Tuning an antibody Fv against a Streptomyces tetratricopeptide repeat protein

The site on this Streptomyces tetratricopeptide repeat protein posed a problem of mixed chemistry. Its helices and loops placed prolines, tyrosines and other hydrophobic side chains among histidines and charged groups, so an antibody had to cover nonpolar surface without burying polar atoms unpaired. All structures here were computed, and every verdict on binding came from a prediction about the interface rather than a measurement.

Target sequence: MLSAPHMDGDRDHPDRACALVRYSHLLHDQGNTEAALTEVKNAIRIYTEKYGSQHPYVAEARYRRALIRKGSASGGRPPRWREDLVTAREIYLRVHPQDHPLIRRIEEELGDDPGPAPGGSPDERHP

Starting Fv: VH: EVQLQQSGPELVKPGASVKVSCKASGYTFTDYSMYWVKQNHGESLEWIAYIPLSNGYTFYNQKFQGKATVTLDKSSSTAFMHLNSLTSEDSAVYYCARTNRKGLFWGQGTLVTVSA VL: QAVVTQESALTTSPGETVTLTCRSSTGAVSGPGGVNWVQEKPDHLFSGLIGVTNNRVPGVPARFSGSLTGDKAVLTITGAQTEDEAIYFCALVRTLDIVFGGGTKLTVL

The predicted pose of the binder on its target:
Amino acid sequence: MLSAPHMDGDRDHPDRACALVRYSHLLHDQGNTEAALTEVKNAIRIYTEKYGSQHPYVAEARYRRALIRKGSASGGRPPRWREDLVTAREIYLRVHPQDHPLIRRIEEELGDDPGPAPGGSPDERHP
Amino acid sequence: EVQLQQSGPELVKPGASVKVSCKASGYTFTDYSMYWVKQNHGESLEWIAYIPLSNGYTFYNQKFQGKATVTLDKSSSTAFMHLNSLTSEDSAVYYCARTNRKGLFWGQGTLVTVSA
Amino acid sequence: QAVVTQESALTTSPGETVTLTCRSSTGAVSGPGGVNWVQEKPDHLFSGLIGVTNNRVPGVPARFSGSLTGDKAVLTITGAQTEDEAIYFCALVRTLDIVFGGGTKLTVL
Repeated sequence: MLSAPHMDGDRDHPDRACALVRYSHLLHDQGNTEAALTEVKNAIRIYTEKYGSQHPYVAEARYRRALIRKGSASGGRPPRWREDLVTAREIYLRVHPQDHPLIRRIEEELGDDPGPAPGGSPDERHP
Repeated sequence: EVQLQQSGPELVKPGASVKVSCKASGYTFTDYSMYWVKQNHGESLEWIAYIPLSNGYTFYNQKFQGKATVTLDKSSSTAFMHLNSLTSEDSAVYYCARTNRKGLFWGQGTLVTVSA
Repeated sequence: QAVVTQESALTTSPGETVTLTCRSSTGAVSGPGGVNWVQEKPDHLFSGLIGVTNNRVPGVPARFSGSLTGDKAVLTITGAQTEDEAIYFCALVRTLDIVFGGGTKLTVL
């Protein structure tokens, strides 16, 4: 079994995708919504090609895209930002426990009440 | 309160390997995940690895790929970090840690000293 | 790669209010995993103080508080005590990793 030659270009390196996610956050904070969406879409493409659509870095980029979309959402069909958050949460739960800060942050953005802190037993009524 | 208890200090020669253990005590081991962190001599902290304890699939800092390997023993609620081919640059204090929305929770650290 | 910057050293006196700051080279420190504050006391004793920007770890004295101000995270010690002499790290929890600041050595005299 022979390994394939290296085929990625420097433009599609995962470090660039990471930088694009951060840059999209800055662009969004500056009010540059269209540019922010362009950069985060590019990051999602690079991460998906490198790692597959279920990788935690794709979830991070989807989370960032959701925040941008939520800020510009209009009425109509089910919001695309909500789909991004649900997908990101599903991916994150495969690698993070439910009380991990990333999970709690996504639940806050979805409008789910964060609920009581998970420091106590959730089933105290069943000793 | 989750507690993380690590193995004791190691003094080894260059080229050797060490195994640092981290035992998690708390409700259910597999409900947690774990970070491994290196504290360099100059006090800087550097992430090594992240491991969900439910399945043990470990994510490594690229700098430590090939150097560090994390394994699990679920029956003893213990994770192990193996460091191979040690050099003086590997001399450090190594920590296991976990986080939730309330903060970071740390093991007591394991001093590894690599000395000719 | 992100660089997280903290004051290298600060000096205060018992009873005074002191603030420690944490900045990221990439702008705001308000990542999805939040900013955590960690105290290191002698013999490499690490204890979490603040999770997710402003949540005090159980058992941590009320004089410790965390906040975000503009592009930076802030740890405030209101009424510093001599046992607060320590090194304080900020830590950004990201998708799979943690990025640490260089630490602030606080002296209380």

Numbering is sequential along each chain and follows no antibody scheme. Each step mutated the best design so far, called the template.

Step 1 combined heavy-chain Y35F with light-chain L96F. The tyrosine, in CDR-H1, had hydrogen-bonded to target H100, and the leucine, in CDR-L3, had rested against target P56 and Y57. The pair ranked far worse than the template and gave no reliable model of the complex. Either the missing hydroxyl or the bulkier replacement for leucine could have been responsible.

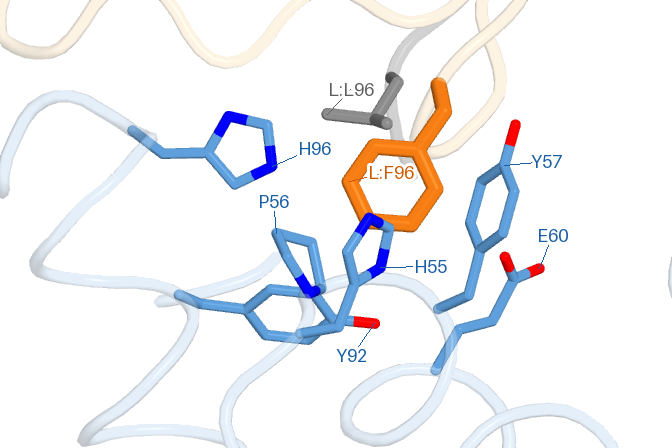
Light-chain L96F near target P56, Y57 and E60, with the old side chain gray, the new one orange and target residues blue. The close-ups each come from a single predicted structure, whose polar contacts are dashed; the text follows the consensus of the predictions, so the two can differ.

Step 2 introduced heavy-chain L53P in CDR-H2 and light-chain V93P in CDR-L3. The leucine had made no consistent target contact, while the valine had only grazed target H100. This variant ranked far worse and could not be placed with confidence. Proline restricts the backbone and removes its amide hydrogen, so either mutation may have distorted a loop carrying other contacts.

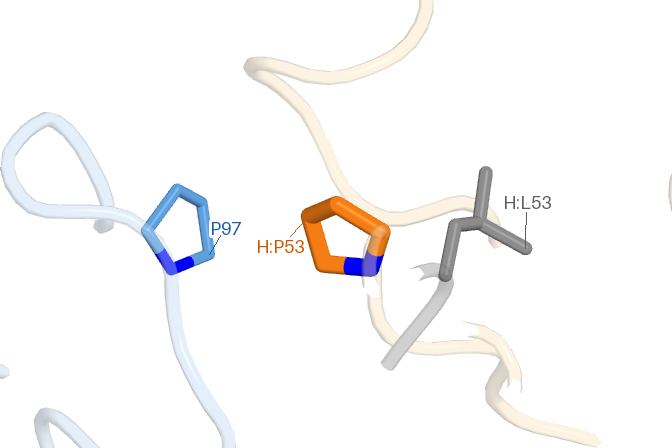
Heavy-chain L53P with target P97.

Step 3 made light-chain L96F alone, replacing the leucine that lay on target P56 and Y57. It ranked far worse, again without a trustworthy binding mode. This mutation was therefore damaging by itself, perhaps because a flat ring fitted the patch poorly, and the separate effect of heavy-chain Y35F remained unknown.

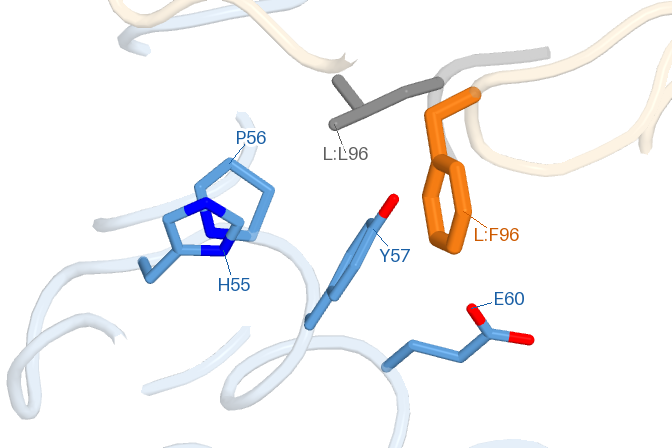
Light-chain L96F beside target H55, P56, Y57 and E60.

In step 4, light-chain V93H replaced the valine at the edge of target H100. The result ranked far worse than the template, and no dependable complex emerged. A larger, polar ring may have been hard to accommodate at the base of CDR-L3.

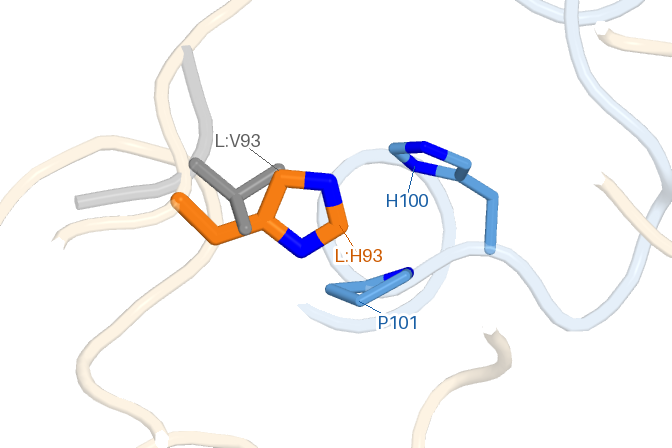
Light-chain V93H with target H100 and P101.

Step 5 was heavy-chain K102Y, at a CDR-H3 lysine with no regular partner on the target. It ranked better and became the template. The tyrosine only brushed target A117. Elsewhere, heavy-chain Y32 gained packing against target H126, and heavy-chain N100 lost its contact with target D99. These contacts did not clearly explain the gain, which may have come from altered loop shape or the removal of a positive charge.

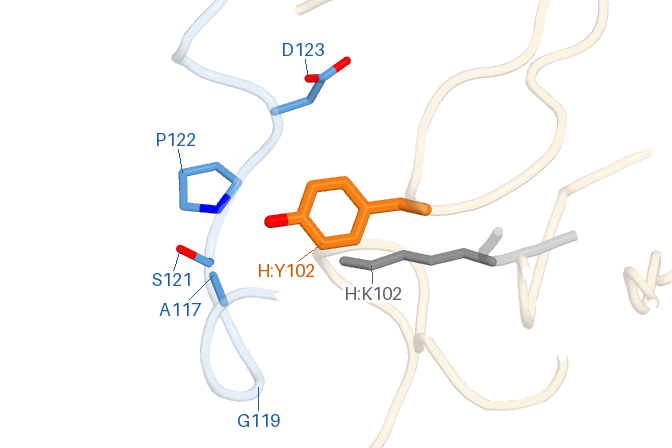
Heavy-chain K102Y near target A117, P122 and D123.

Step 6 removed two CDR-H1 hydroxyls through heavy-chain Y27F and Y32F. The first tyrosine had skimmed target H126, and the second had packed against it. Together the mutations ranked far worse. Heavy-chain F27 held no steady contact, heavy-chain F32 met target E124, and the Fv shifted. Although heavy-chain R101 gained packing with target D99, heavy-chain Y35 lost its hydrogen bond to target H100 and heavy-chain T99 left target P101. Those central losses probably outweighed the new contacts.

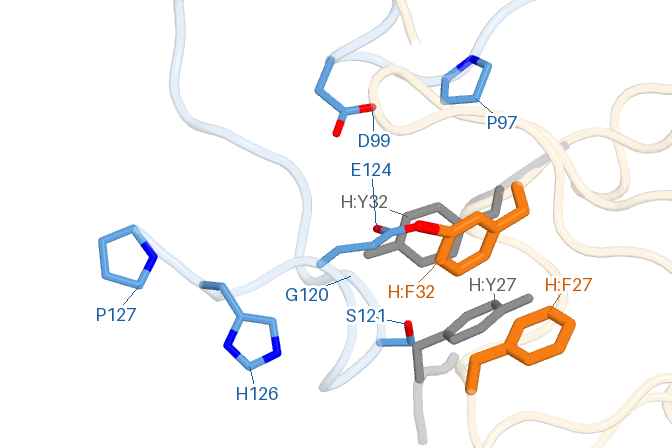
Heavy-chain Y27F and Y32F with target P97, D99, E124 and H126.

Step 7 exchanged the leucine on target P56 and Y57 for its isomer, through light-chain L96I. The design ranked far worse and had no convincing placement. Isoleucine has the same size but branches closer to the backbone. Taken with the phenylalanine result, this suggested that the position depended on leucine's shape as well as its hydrophobicity.

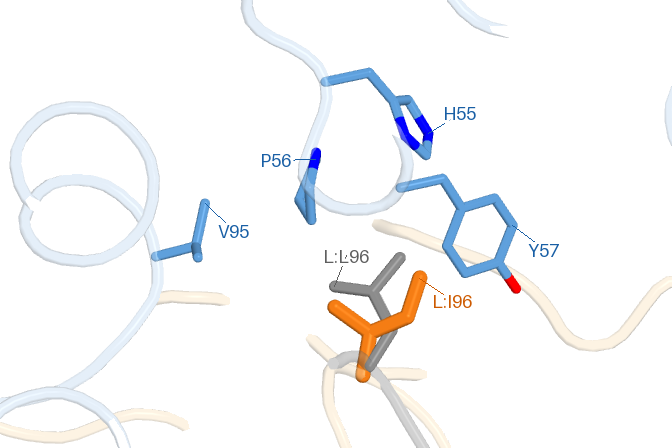
Light-chain L96I beside target P56, Y57 and V95.

Step 8 paired heavy-chain F59L with heavy-chain R101Q. The CDR-H2 phenylalanine had leaned on target V95. The CDR-H3 arginine had formed a backbone-to-backbone hydrogen bond and a salt bridge with target D99, while lying against the like-charged target R104. Against the template, this ranked far worse, leaving no reliable structure to inspect. Reduced nonpolar coverage and loss of the salt bridge were both plausible causes, but could not be separated.

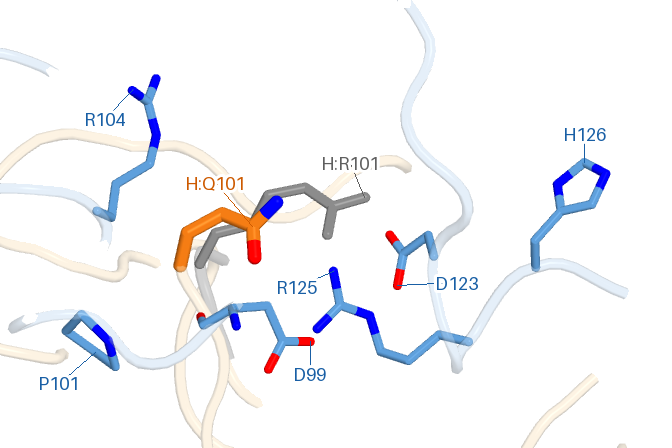
Heavy-chain R101Q near target D99, P101 and R104.

Step 9 made heavy-chain P52K, at a CDR-H2 proline that sat against target V95. It ranked worse. The lysine hydrogen-bonded to the backbone of target L93 and lay along target V95 and H96. The Fv moved, and heavy-chain Y57 took over from heavy-chain F59 on target V95. Heavy-chain Y32 also left target H126, and light-chain P32 left target Y63. The new hydrogen bond apparently did not repay the disturbed packing.

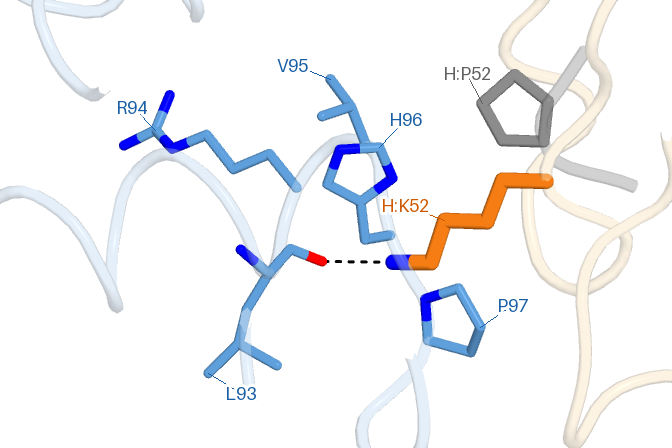
Heavy-chain P52K with target L93, V95 and H96.

Step 10 combined heavy-chain P52N and R101K, changing the proline on target V95 and the arginine that engaged target D99 and R104. The combination ranked far worse. In a shifted complex, the asparagine still packed on target V95 and hydrogen-bonded to its backbone, but the lysine left target D99 for a salt bridge with target E124. Heavy-chain Y32 traded target H126 for a hydrogen bond to target D123, heavy-chain Y102 met target E124, and heavy-chain T99 lost target P101. Contacts with the target's tail seemed a poor substitute for the original ones, though neither mutation was tested alone.

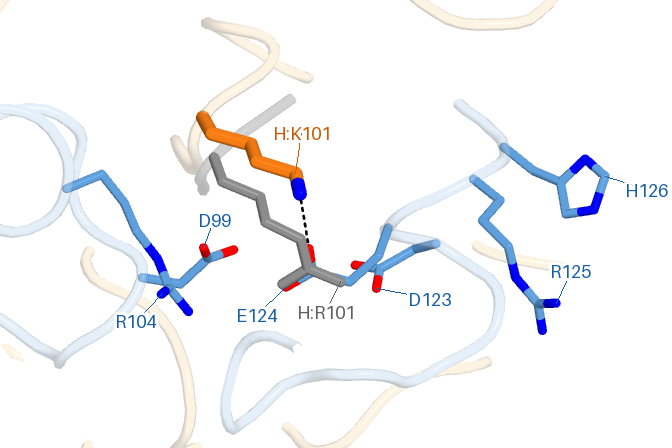
Heavy-chain R101K near target D99, R104 and E124.

Step 11 brought in heavy-chain Y50F and light-chain G33F. The CDR-H2 tyrosine had hydrogen-bonded to target H96 and the backbone of target V95, and the CDR-L1 glycine had lightly touched target P101 and L102. With both changes the Fv ranked far worse and found no credible position. Losing the hydroxyl, crowding a ring into the glycine's space, or both could have accounted for this.

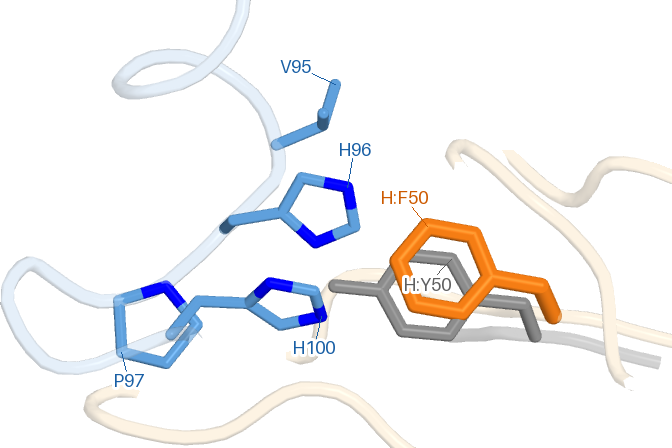
Heavy-chain Y50F with target V95, H96, P97 and H100.

Step 12 joined heavy-chain Y32W with light-chain A28Y in CDR-L1. The old tyrosine had contacted target H126, and the alanine target H25. This design ranked better, and both mutations passed into the template. The tryptophan only grazed target P97 and D123, the new tyrosine packed against target H25, and heavy-chain N100 regained target D99. An aromatic ring may have covered that histidine better than a methyl group did, but neither mutation could be credited individually.

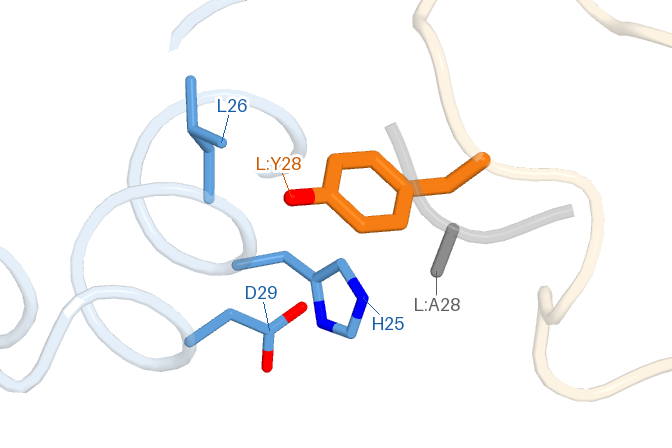
Light-chain A28Y beside target H25, L26 and D29.

Step 13 applied heavy-chain P52K to the updated template, where the proline still rested on target V95. Once more it ranked worse. The lysine hydrogen-bonded to the backbone of target L93 and packed along target V95, H96 and P97. Target V95 gained contact with heavy-chain Y50, heavy-chain Y57 and light-chain L96 but lost heavy-chain F59, while light-chain L96 left target Y57. Both lysine variants had cost that phenylalanine its contact, suggesting that the original packing mattered more than extra reach.

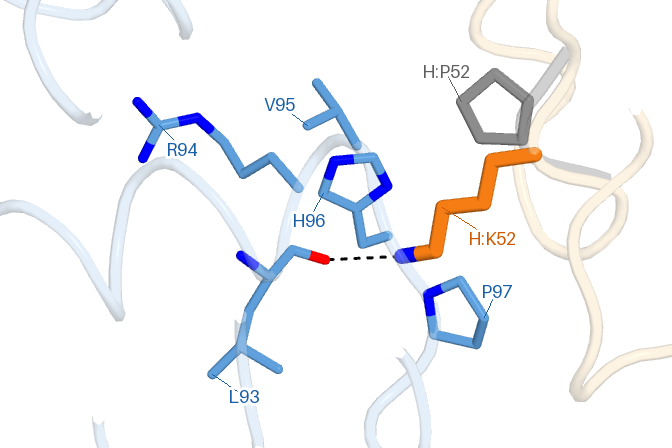
Heavy-chain P52K near target L93, V95, H96 and P97.

Step 14 made light-chain V93W, at the valine that just reached target H100. The variant ranked far worse. Tryptophan packed against that histidine, but the Fv shifted and heavy-chain Y35 lost its hydrogen bond to it. Heavy-chain S33 and T99 came away from target P97 and P101, respectively, while heavy-chain R101 picked up target E124. The large ring probably displaced its neighbors. Alongside the proline and histidine results, this pointed to a structural role for valine.

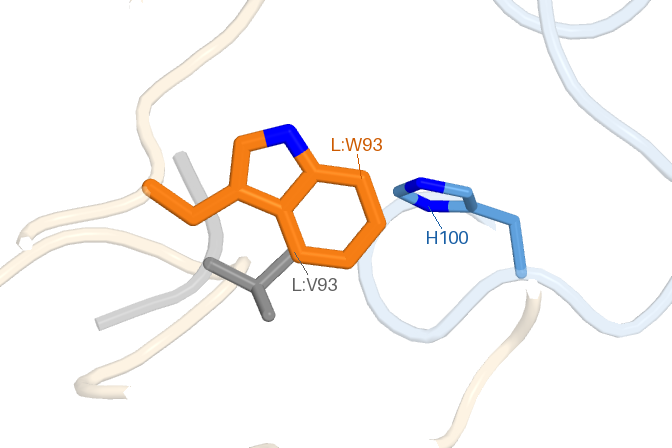
Light-chain V93W with target H100.

Step 15 was heavy-chain Y102G, removing a tyrosine that had no persistent target contact in this template. It ranked worse. Glycine made no steady contact either, and the Fv changed position. Direct contacts offered no explanation, but tyrosine's advantage over both lysine and glycine suggested that its ring supported the shape of CDR-H3.

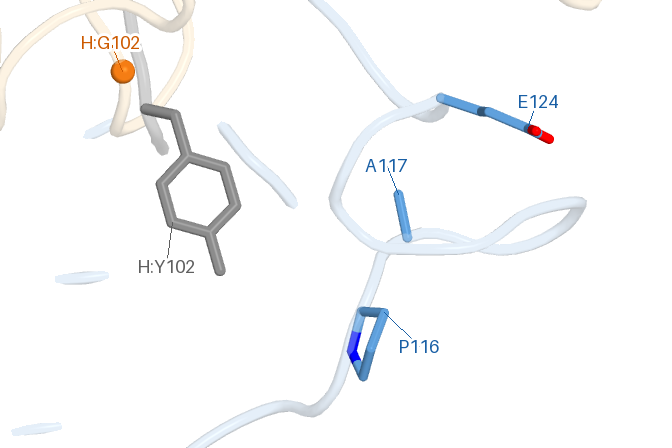
Heavy-chain Y102G near target P116, A117 and E124.

The best design overall came from step 12 and carried heavy-chain Y32W, heavy-chain K102Y and light-chain A28Y. It ranked better than the starting Fv, and its interface was predicted with moderate confidence.

Final Fv: VH: EVQLQQSGPELVKPGASVKVSCKASGYTFTDWSMYWVKQNHGESLEWIAYIPLSNGYTFYNQKFQGKATVTLDKSSSTAFMHLNSLTSEDSAVYYCARTNRYGLFWGQGTLVTVSA VL: QAVVTQESALTTSPGETVTLTCRSSTGYVSGPGGVNWVQEKPDHLFSGLIGVTNNRVPGVPARFSGSLTGDKAVLTITGAQTEDEAIYFCALVRTLDIVFGGGTKLTVL

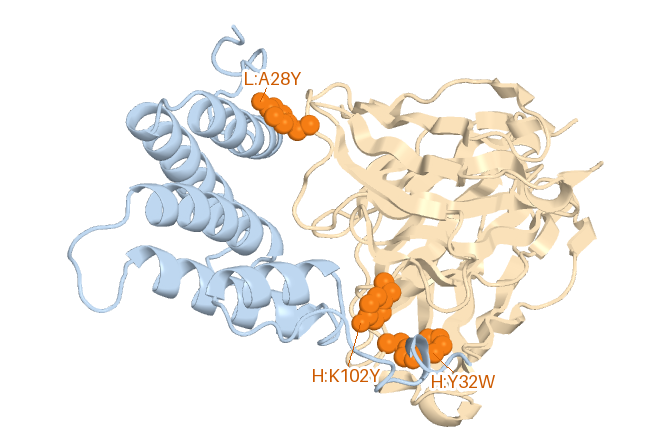
The whole final complex, with the target pale blue, the binder pale orange and side chains that differ from the start as orange spheres.

The predictions favored a binder that preserved its fit around the target stretch from V95 to P101. Tyrosines at heavy-chain 35 and 50 supplied hydrogen bonds to target H100 and H96, although their hydroxyls were only ever removed alongside other mutations. Heavy-chain P52 and F59 gave nonpolar cover to target V95, heavy-chain T99 fitted against target H100 and P101, and arginine at heavy-chain 101 engaged target D99. Next to these, light-chain T95 hydrogen-bonded to target E60 and Y92, and leucine was preferred at light-chain 96, against target P56 and Y57.

Predicted gains came from aromatics around that core: tyrosine at heavy-chain 102, and tryptophan at heavy-chain 32 together with tyrosine at light-chain 28. The predictions disfavored reshaping light-chain L96, replacing the compact light-chain V93 with a ring, putting lysine at heavy-chain 52, and gaining new contacts at the expense of the central ones.